The binding site on this STAS domain-containing protein from a Myxococcales bacterium mixes two kinds of chemistry. Its helices expose aromatic and small nonpolar side chains among lysine and arginines, so a binder must cover a greasy surface while accommodating positive charge. All structures and binding outcomes here are predictions from modelled interfaces, not measurements.

Target sequence: MNELDFKADEFEVAANRDGEELLLRTSGTADARVEPDLAALLDRVHVRVLGDGIRRVIVDLRELEFMNSSCFKGFVTWIVRVRRLPEPEQYHIRFRPSAQHHWQKRSLHAISYFGGELVTIEGT

Starting 66-residue minibinder: NEEAERVLNQIMEVFNEFVQRGEELEEEEEEIGEEEFEEREARNKAEFRRRMPPLLQRLIEVMEQQ

Predicted complex (target, then binder):
Amino acid sequence: MNELDFKADEFEVAANRDGEELLLRTSGTADARVEPDLAALLDRVHVRVLGDGIRRVIVDLRELEFMNSSCFKGFVTWIVRVRRLPEPEQYHIRFRPSAQHHWQKRSLHAISYFGGELVTIEGT
Amino acid sequence: NEEAERVLNQIMEVFNEFVQRGEELEEEEEEIGEEEFEEREARNKAEFRRRMPPLLQRLIEVMEQQ
């Protein structure tokens, strides 16, 4: 879906819906310059998911080579927004990590605390 | 909301400390050895797990007041 896609010089997100799931494929390098754009993208994702009855968002990190720690602020905010929803409106967020980029493990471990049962990390 | 932003900044400080300490440990692994590395990594994870839950609870509460 075009409004959920994002492309900058070194960072891209491609969105693809499959039934009740929305896949966000991330790639490249997310540095501090894209933090506001990532936050805006996640806001558009949130609105679209609720509007379309999507039940799960998969964030595919397998091609993401680096993400600046400030960009995690966007994910924290997003996860807390979902957690504050009435229970029937809450949707699941699944992170799909890279086997090759071990730096992701520590960051994703941290992220999982914000979501409780609403967030899972594949392979853990 | 000014209080929510303040709590979020505290959360990000804890998050950044956890990531930075872990990266430093990985750079030192060959020098300190696998056993010492694993012990320090476990302490880093434990500190994160101790500090983060109350901050998350505060953020949720502050955001509900709006």

Each round mutates the reference, the best design so far. Target residues are marked as such; all others belong to the binder.

## Round 1

E5S+L8M+E41A+M63P alters both binder helices. In helix 1, E5 salt-bridges target K73 and L8 packs against it; in helix 2, E41 pairs with target R106 and M63 contacts target V80 and R84. Scored against the target, the variant shows essentially no change in predicted affinity and is not kept. Both salt bridges and the contacts at 63 vanish, perhaps offset by M8 reaching target V76 and by backbone hydrogen bonds from L59 and V62 to target R84.

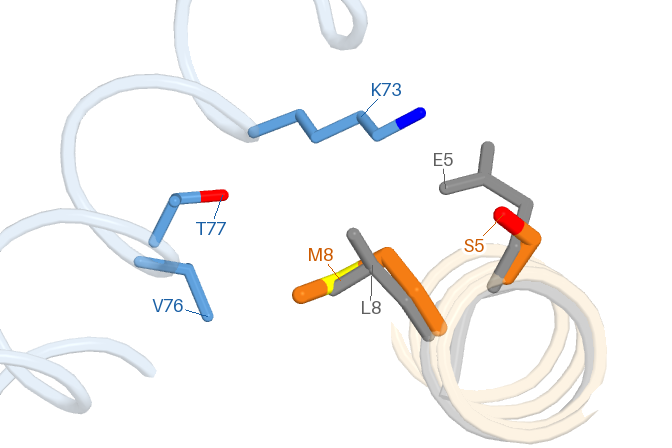
L8M and E5S near target K73, V76 and T77, with old side chains gray, new ones orange and target residues blue. Here and below, any dashes link polar atoms that lie close in one sampled model; only those that persist from model to model count as bonds in the text.

## Round 2

In M12W+V19Q+G22F+F48I, the original M12 lies against target F72 and K73, V19 and G22 graze target R106, and F48 covers target A110 and Y113. The variant's predicted grip is far looser than before. No reliable pose emerges; crowding by two new aromatic rings is one possible cause.

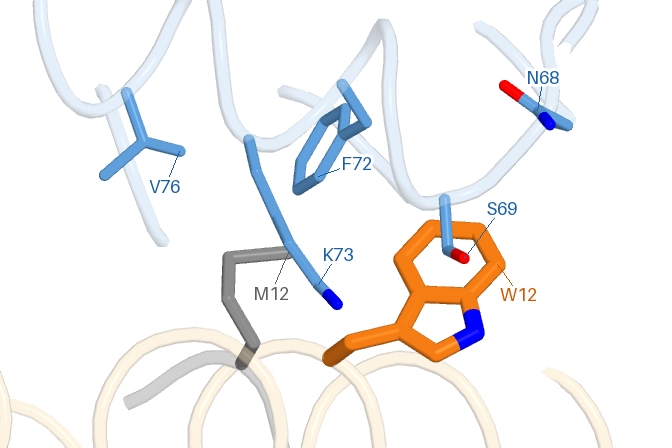
M12W near target S69, F72 and K73.

## Round 3

A4K+F15L replaces A4, which has no stable contact, and F15, which touches target F72, S107 and A110. The pair is predicted to make a far tighter binder and becomes the reference. K4 only brushes target T77, and L15 retains target A110. N16 loses its hydrogen bond to target S69, but V19 gains target R106 and L56 gains target Y113, suggesting that a smaller residue at 15 lets the helices settle differently.

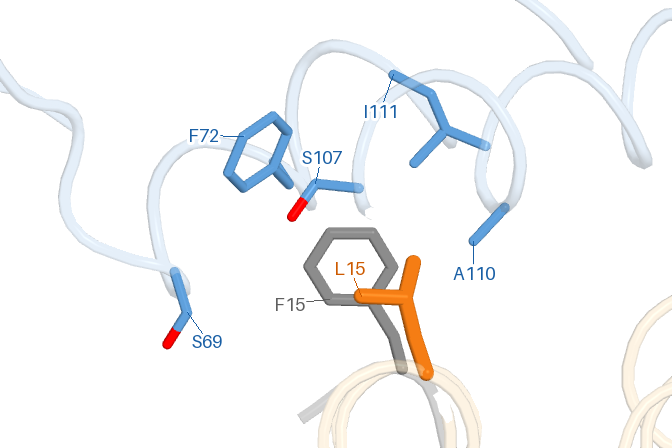
F15L near target F72, S107 and A110.

## Round 4

L59Q+M63W changes two helix 2 residues resting on target V80, with M63 also reaching target R81 and R84. Predicted binding is sharply down. Q59 makes only glancing contact and W63 keeps only target R84, so uncovering the nonpolar valine may contribute.

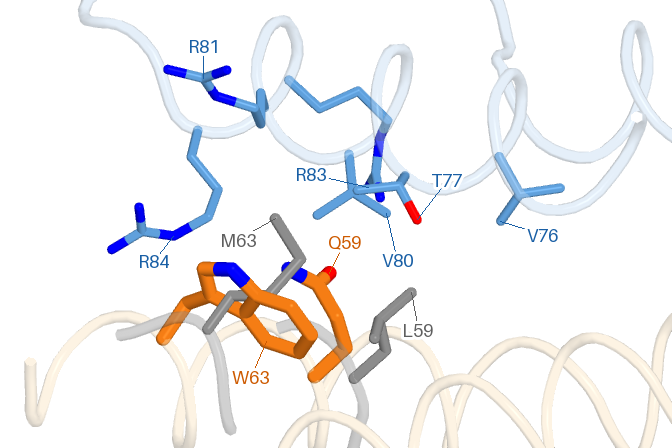
M63W and L59Q near target V80, R81 and R84.

## Round 5

Before N9R+L56M, N9 hydrogen-bonds to target K73 and L56 lies against target Y113 and F114. The variant shows a loss in computed affinity. M56 keeps both aromatic partners and adds target R83, whereas R9 has no lasting contact. Trading a hydrogen bond for positive charge near a lysine is the likelier cost.

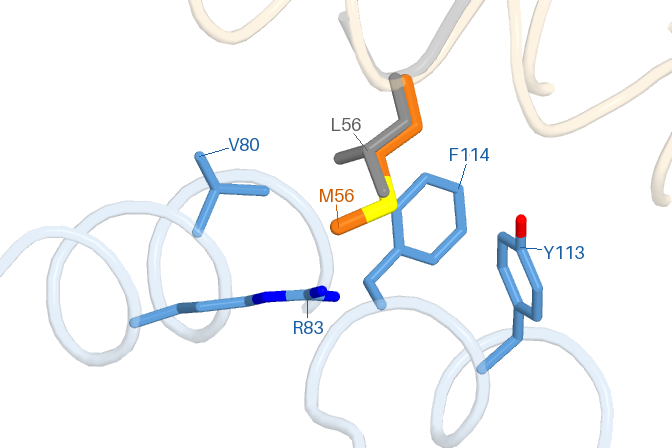
L56M near target R83, Y113 and F114.

## Round 6

L15G+F18W+E23G+E41D affects L15 and F18, which share target A110; F18 also contacts target R106, which E23 skims and E41 salt-bridges. The modelled grip is much looser than before. Neither G15 nor W18 holds target A110, and the shorter D41 loses the salt bridge. Two glycines may also destabilize helix 1.

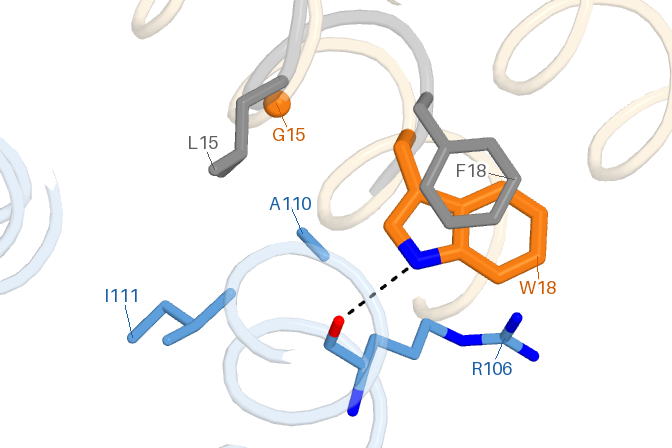
F18W and L15G near target R106, A110 and I111.

## Round 7

E5K+F48M reverses the charge paired with target K73 and replaces the ring on target A110 and Y113. The expected result is a far looser binder than the reference. K5 loses the salt bridge; M48 keeps both partners, but L56 leaves target Y113 and M63 leaves target R81. Charge repulsion, poorer aromatic packing or both could be responsible.

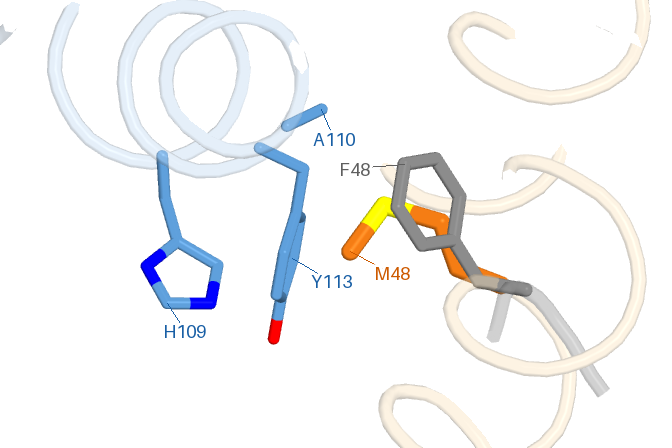
F48M near target H109, A110 and Y113.

## Round 8

L15Q+E64Q replaces L15, against target A110, and E64, which scarcely reaches target R84. Here the prediction is that binding is down. Q15 contacts target F72 and hydrogen-bonds to target S107, and Q64 leans on target R84. However, F18 loses target A110 and V19 loses target R106. Burying a polar amide may cost more than its hydrogen bond returns.

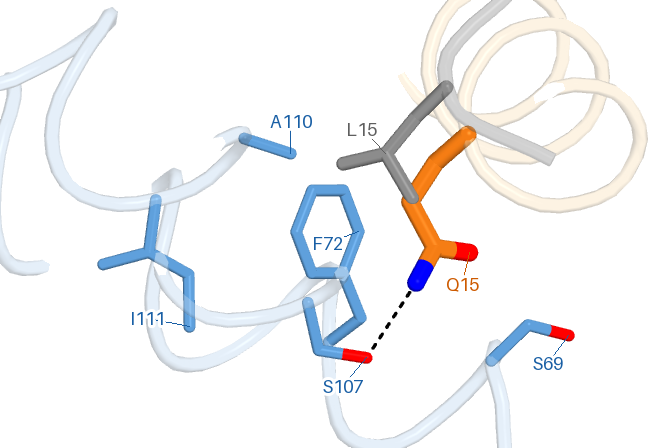
L15Q near target F72, S107 and A110.

## Round 9

In E2A+M12I+L56H+I60V, E2 starts without a partner, M12 touches target S69, F72 and K73, L56 meets target Y113 and F114, and I60 grazes target V80 and R84. The variant gains predicted affinity and becomes the reference. I12 and H56 keep the same partners, V60 settles on target R84, and N16 regains target S69, although L59 eases off target V80. A subtly better fit is plausible, but no single mutation can be credited.

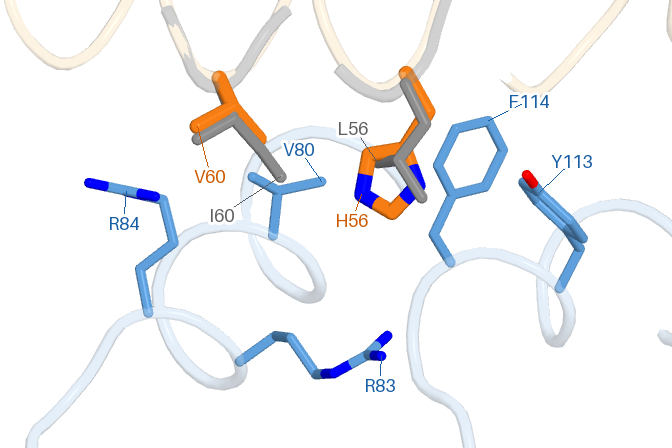
L56H and I60V near target R84, Y113 and F114.

## Round 10

L15I+K45E changes L15, on target A110, and K45, which has no persistent contact. The predicted grip is tighter than before, and both mutations are carried forward. I15 spans target F72 and A110, while E45 packs against and hydrogen-bonds to target H109. Isoleucine's branching and an acid facing a basic surface may both help.

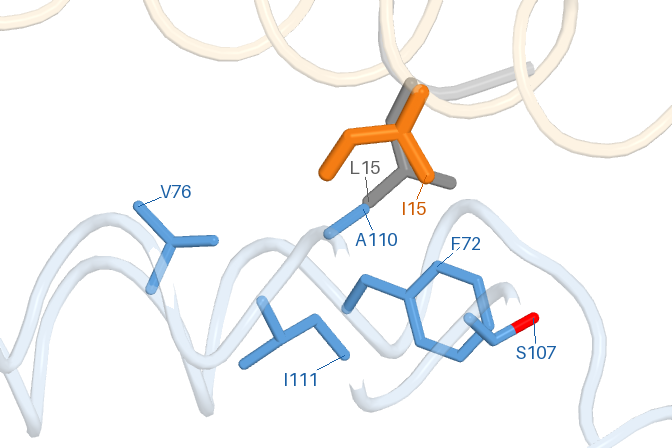
L15I near target F72, V76 and A110.

## Round 11

I11E+E26D alters I11, against target F114, and E26, which lies along target R106 and salt-bridges it. The pair is predicted to make a much looser binder. D26 keeps the salt bridge, and E11 forms one with target R83 while still touching target F114. Yet the pose shifts, and E5, L8 and N9 all lose target K73. A charge on the nonpolar patch may pull helix 1 out of place.

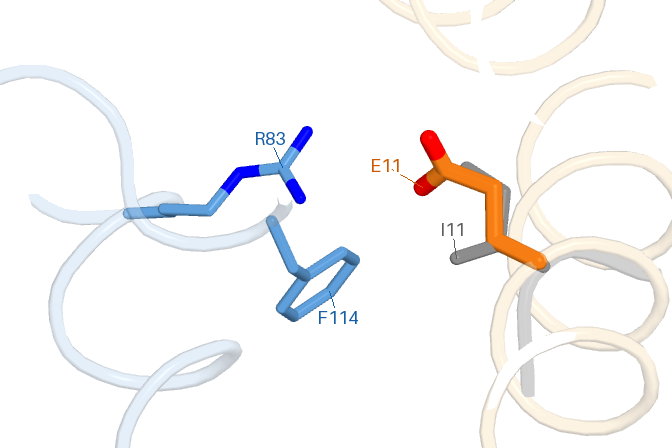
I11E near target R83 and F114, with the old binder laid onto the new pose.

## Round 12

L59A+E64D shortens L59, lightly touching target V76 and V80, and E64, now salt-bridged to target R84. Computed binding is down. D64 preserves the bridge while A59 loses contact, so even loose nonpolar cover may matter here.

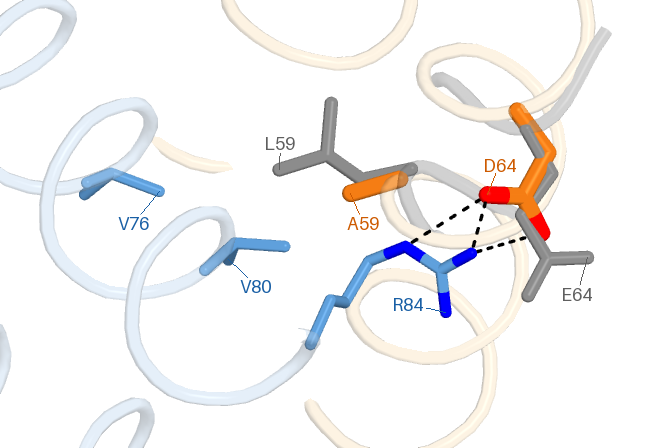
E64D and L59A near target V76, V80 and R84.

## Round 13

E5V+E64L replaces the acids paired with target K73 and R84. Predicted affinity is about unchanged, and the reference stays. V5 has no stable partner, but L64 rests on target R84 and L8 gains target V76. New packing may compensate for the salt bridges, which often contribute little when exposed to water.

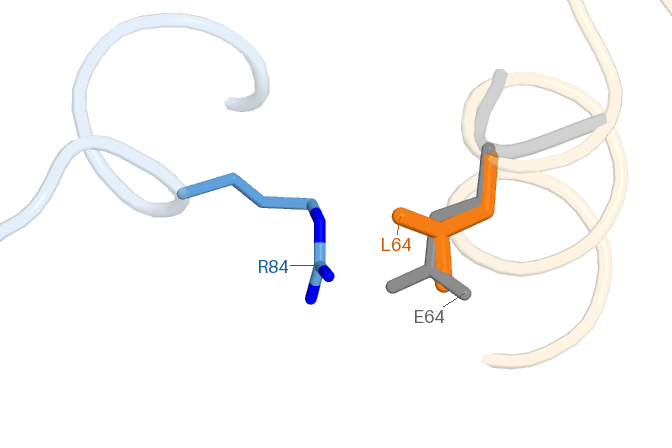
E64L beside target R84.

## Round 14

L8T+I15V trims L8, on target K73, and I15, on target F72 and A110. The modelled grip is looser than before. T8 keeps its contact, but V15 no longer reaches target F72. Valine may be too short, and threonine's weaker helix preference could add to the loss.

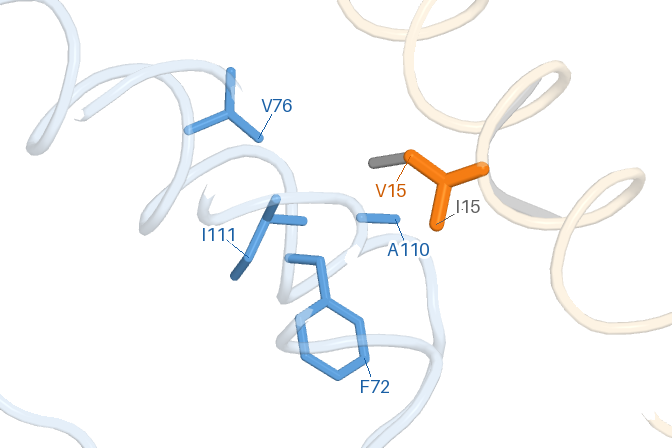
I15V near target F72 and A110.

## Round 15

I11V+P53D changes I11, against target F114, and P53, which just brushes target Y113. The binder is expected to be neither tighter nor looser, so the reference stands. V11 keeps target F114 and adds target V76, and D53 hydrogen-bonds to target Y113. The contacts do not explain the absence of a gain.

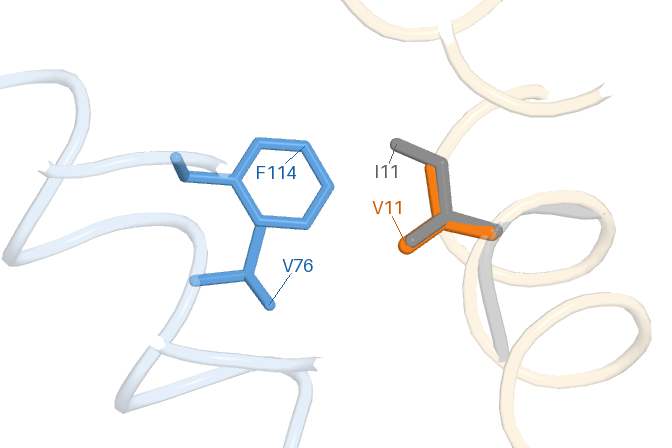
I11V near target V76 and F114.

## Round 16

L8P+E41G+F48K+E64Q replaces L8 on target K73, F48 on target A110 and Y113, and the acids paired with target R106 and R84. Predicted binding is steeply down. No dependable pose is found. Proline may disrupt helix 1 and lysine probably suits the nonpolar patch poorly, but the effects cannot be separated.

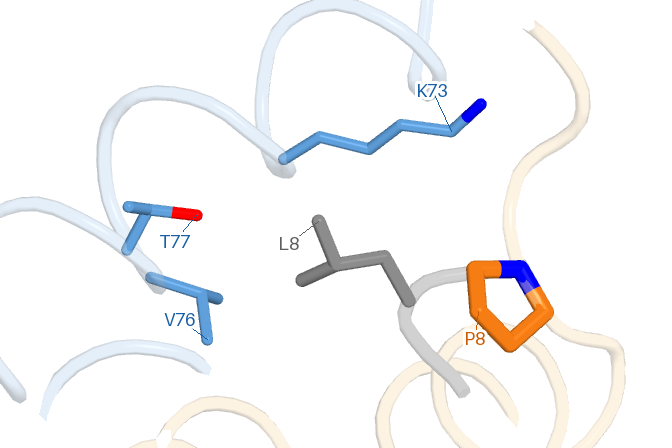
L8P near target K73, V76 and T77, with the variant laid onto the earlier design's pose.

## Final design and target preferences

The best design comes from round 10 and is predicted to bind far more tightly than the start. It carries E2A+A4K+M12I+F15I+K45E+L56H+I60V.

Final sequence: NAEKERVLNQIIEVINEFVQRGEELEEEEEEIGEEEFEEREARNEAEFRRRMPPLHQRLVEVMEQQ

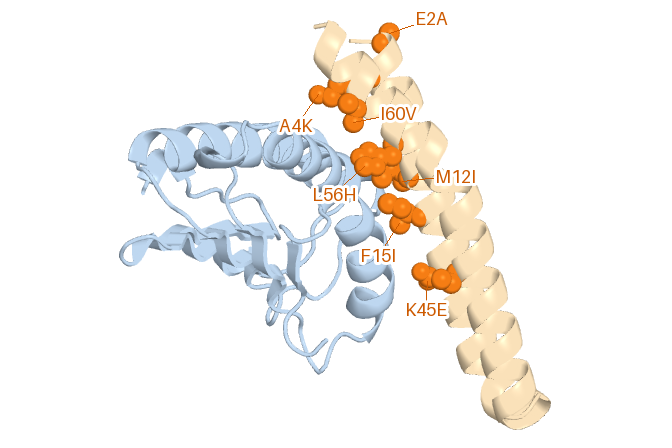
The final complex, with the target pale blue, the binder pale orange and side chains that differ from the start as orange spheres.

Because mutations always come in groups, preferences at single positions are inferences. The predictions favor a nonpolar core, with I12 and I15 on target F72, F18 and F48 around target A110, and I11 and M52 on target F114. Position 15 appears to want a medium aliphatic side chain: designs with isoleucine or leucine fare better than those with phenylalanine, valine, glutamine or glycine. Histidine fits at 56 against target Y113 and F114, and leucine is favored at 59 near target V80.

Around this core, the predictions favor polar partners: N9 for target K73, N16 for target S69, E26 for target R106 and E45 for target H109. The salt bridges from positions 5, 41 and 64 seem replaceable when other contacts form. The models disfavor positive charge near target K73, an acid at 11, loss of the ring at 48, and proline or added glycines along the contacting stretch of helix 1.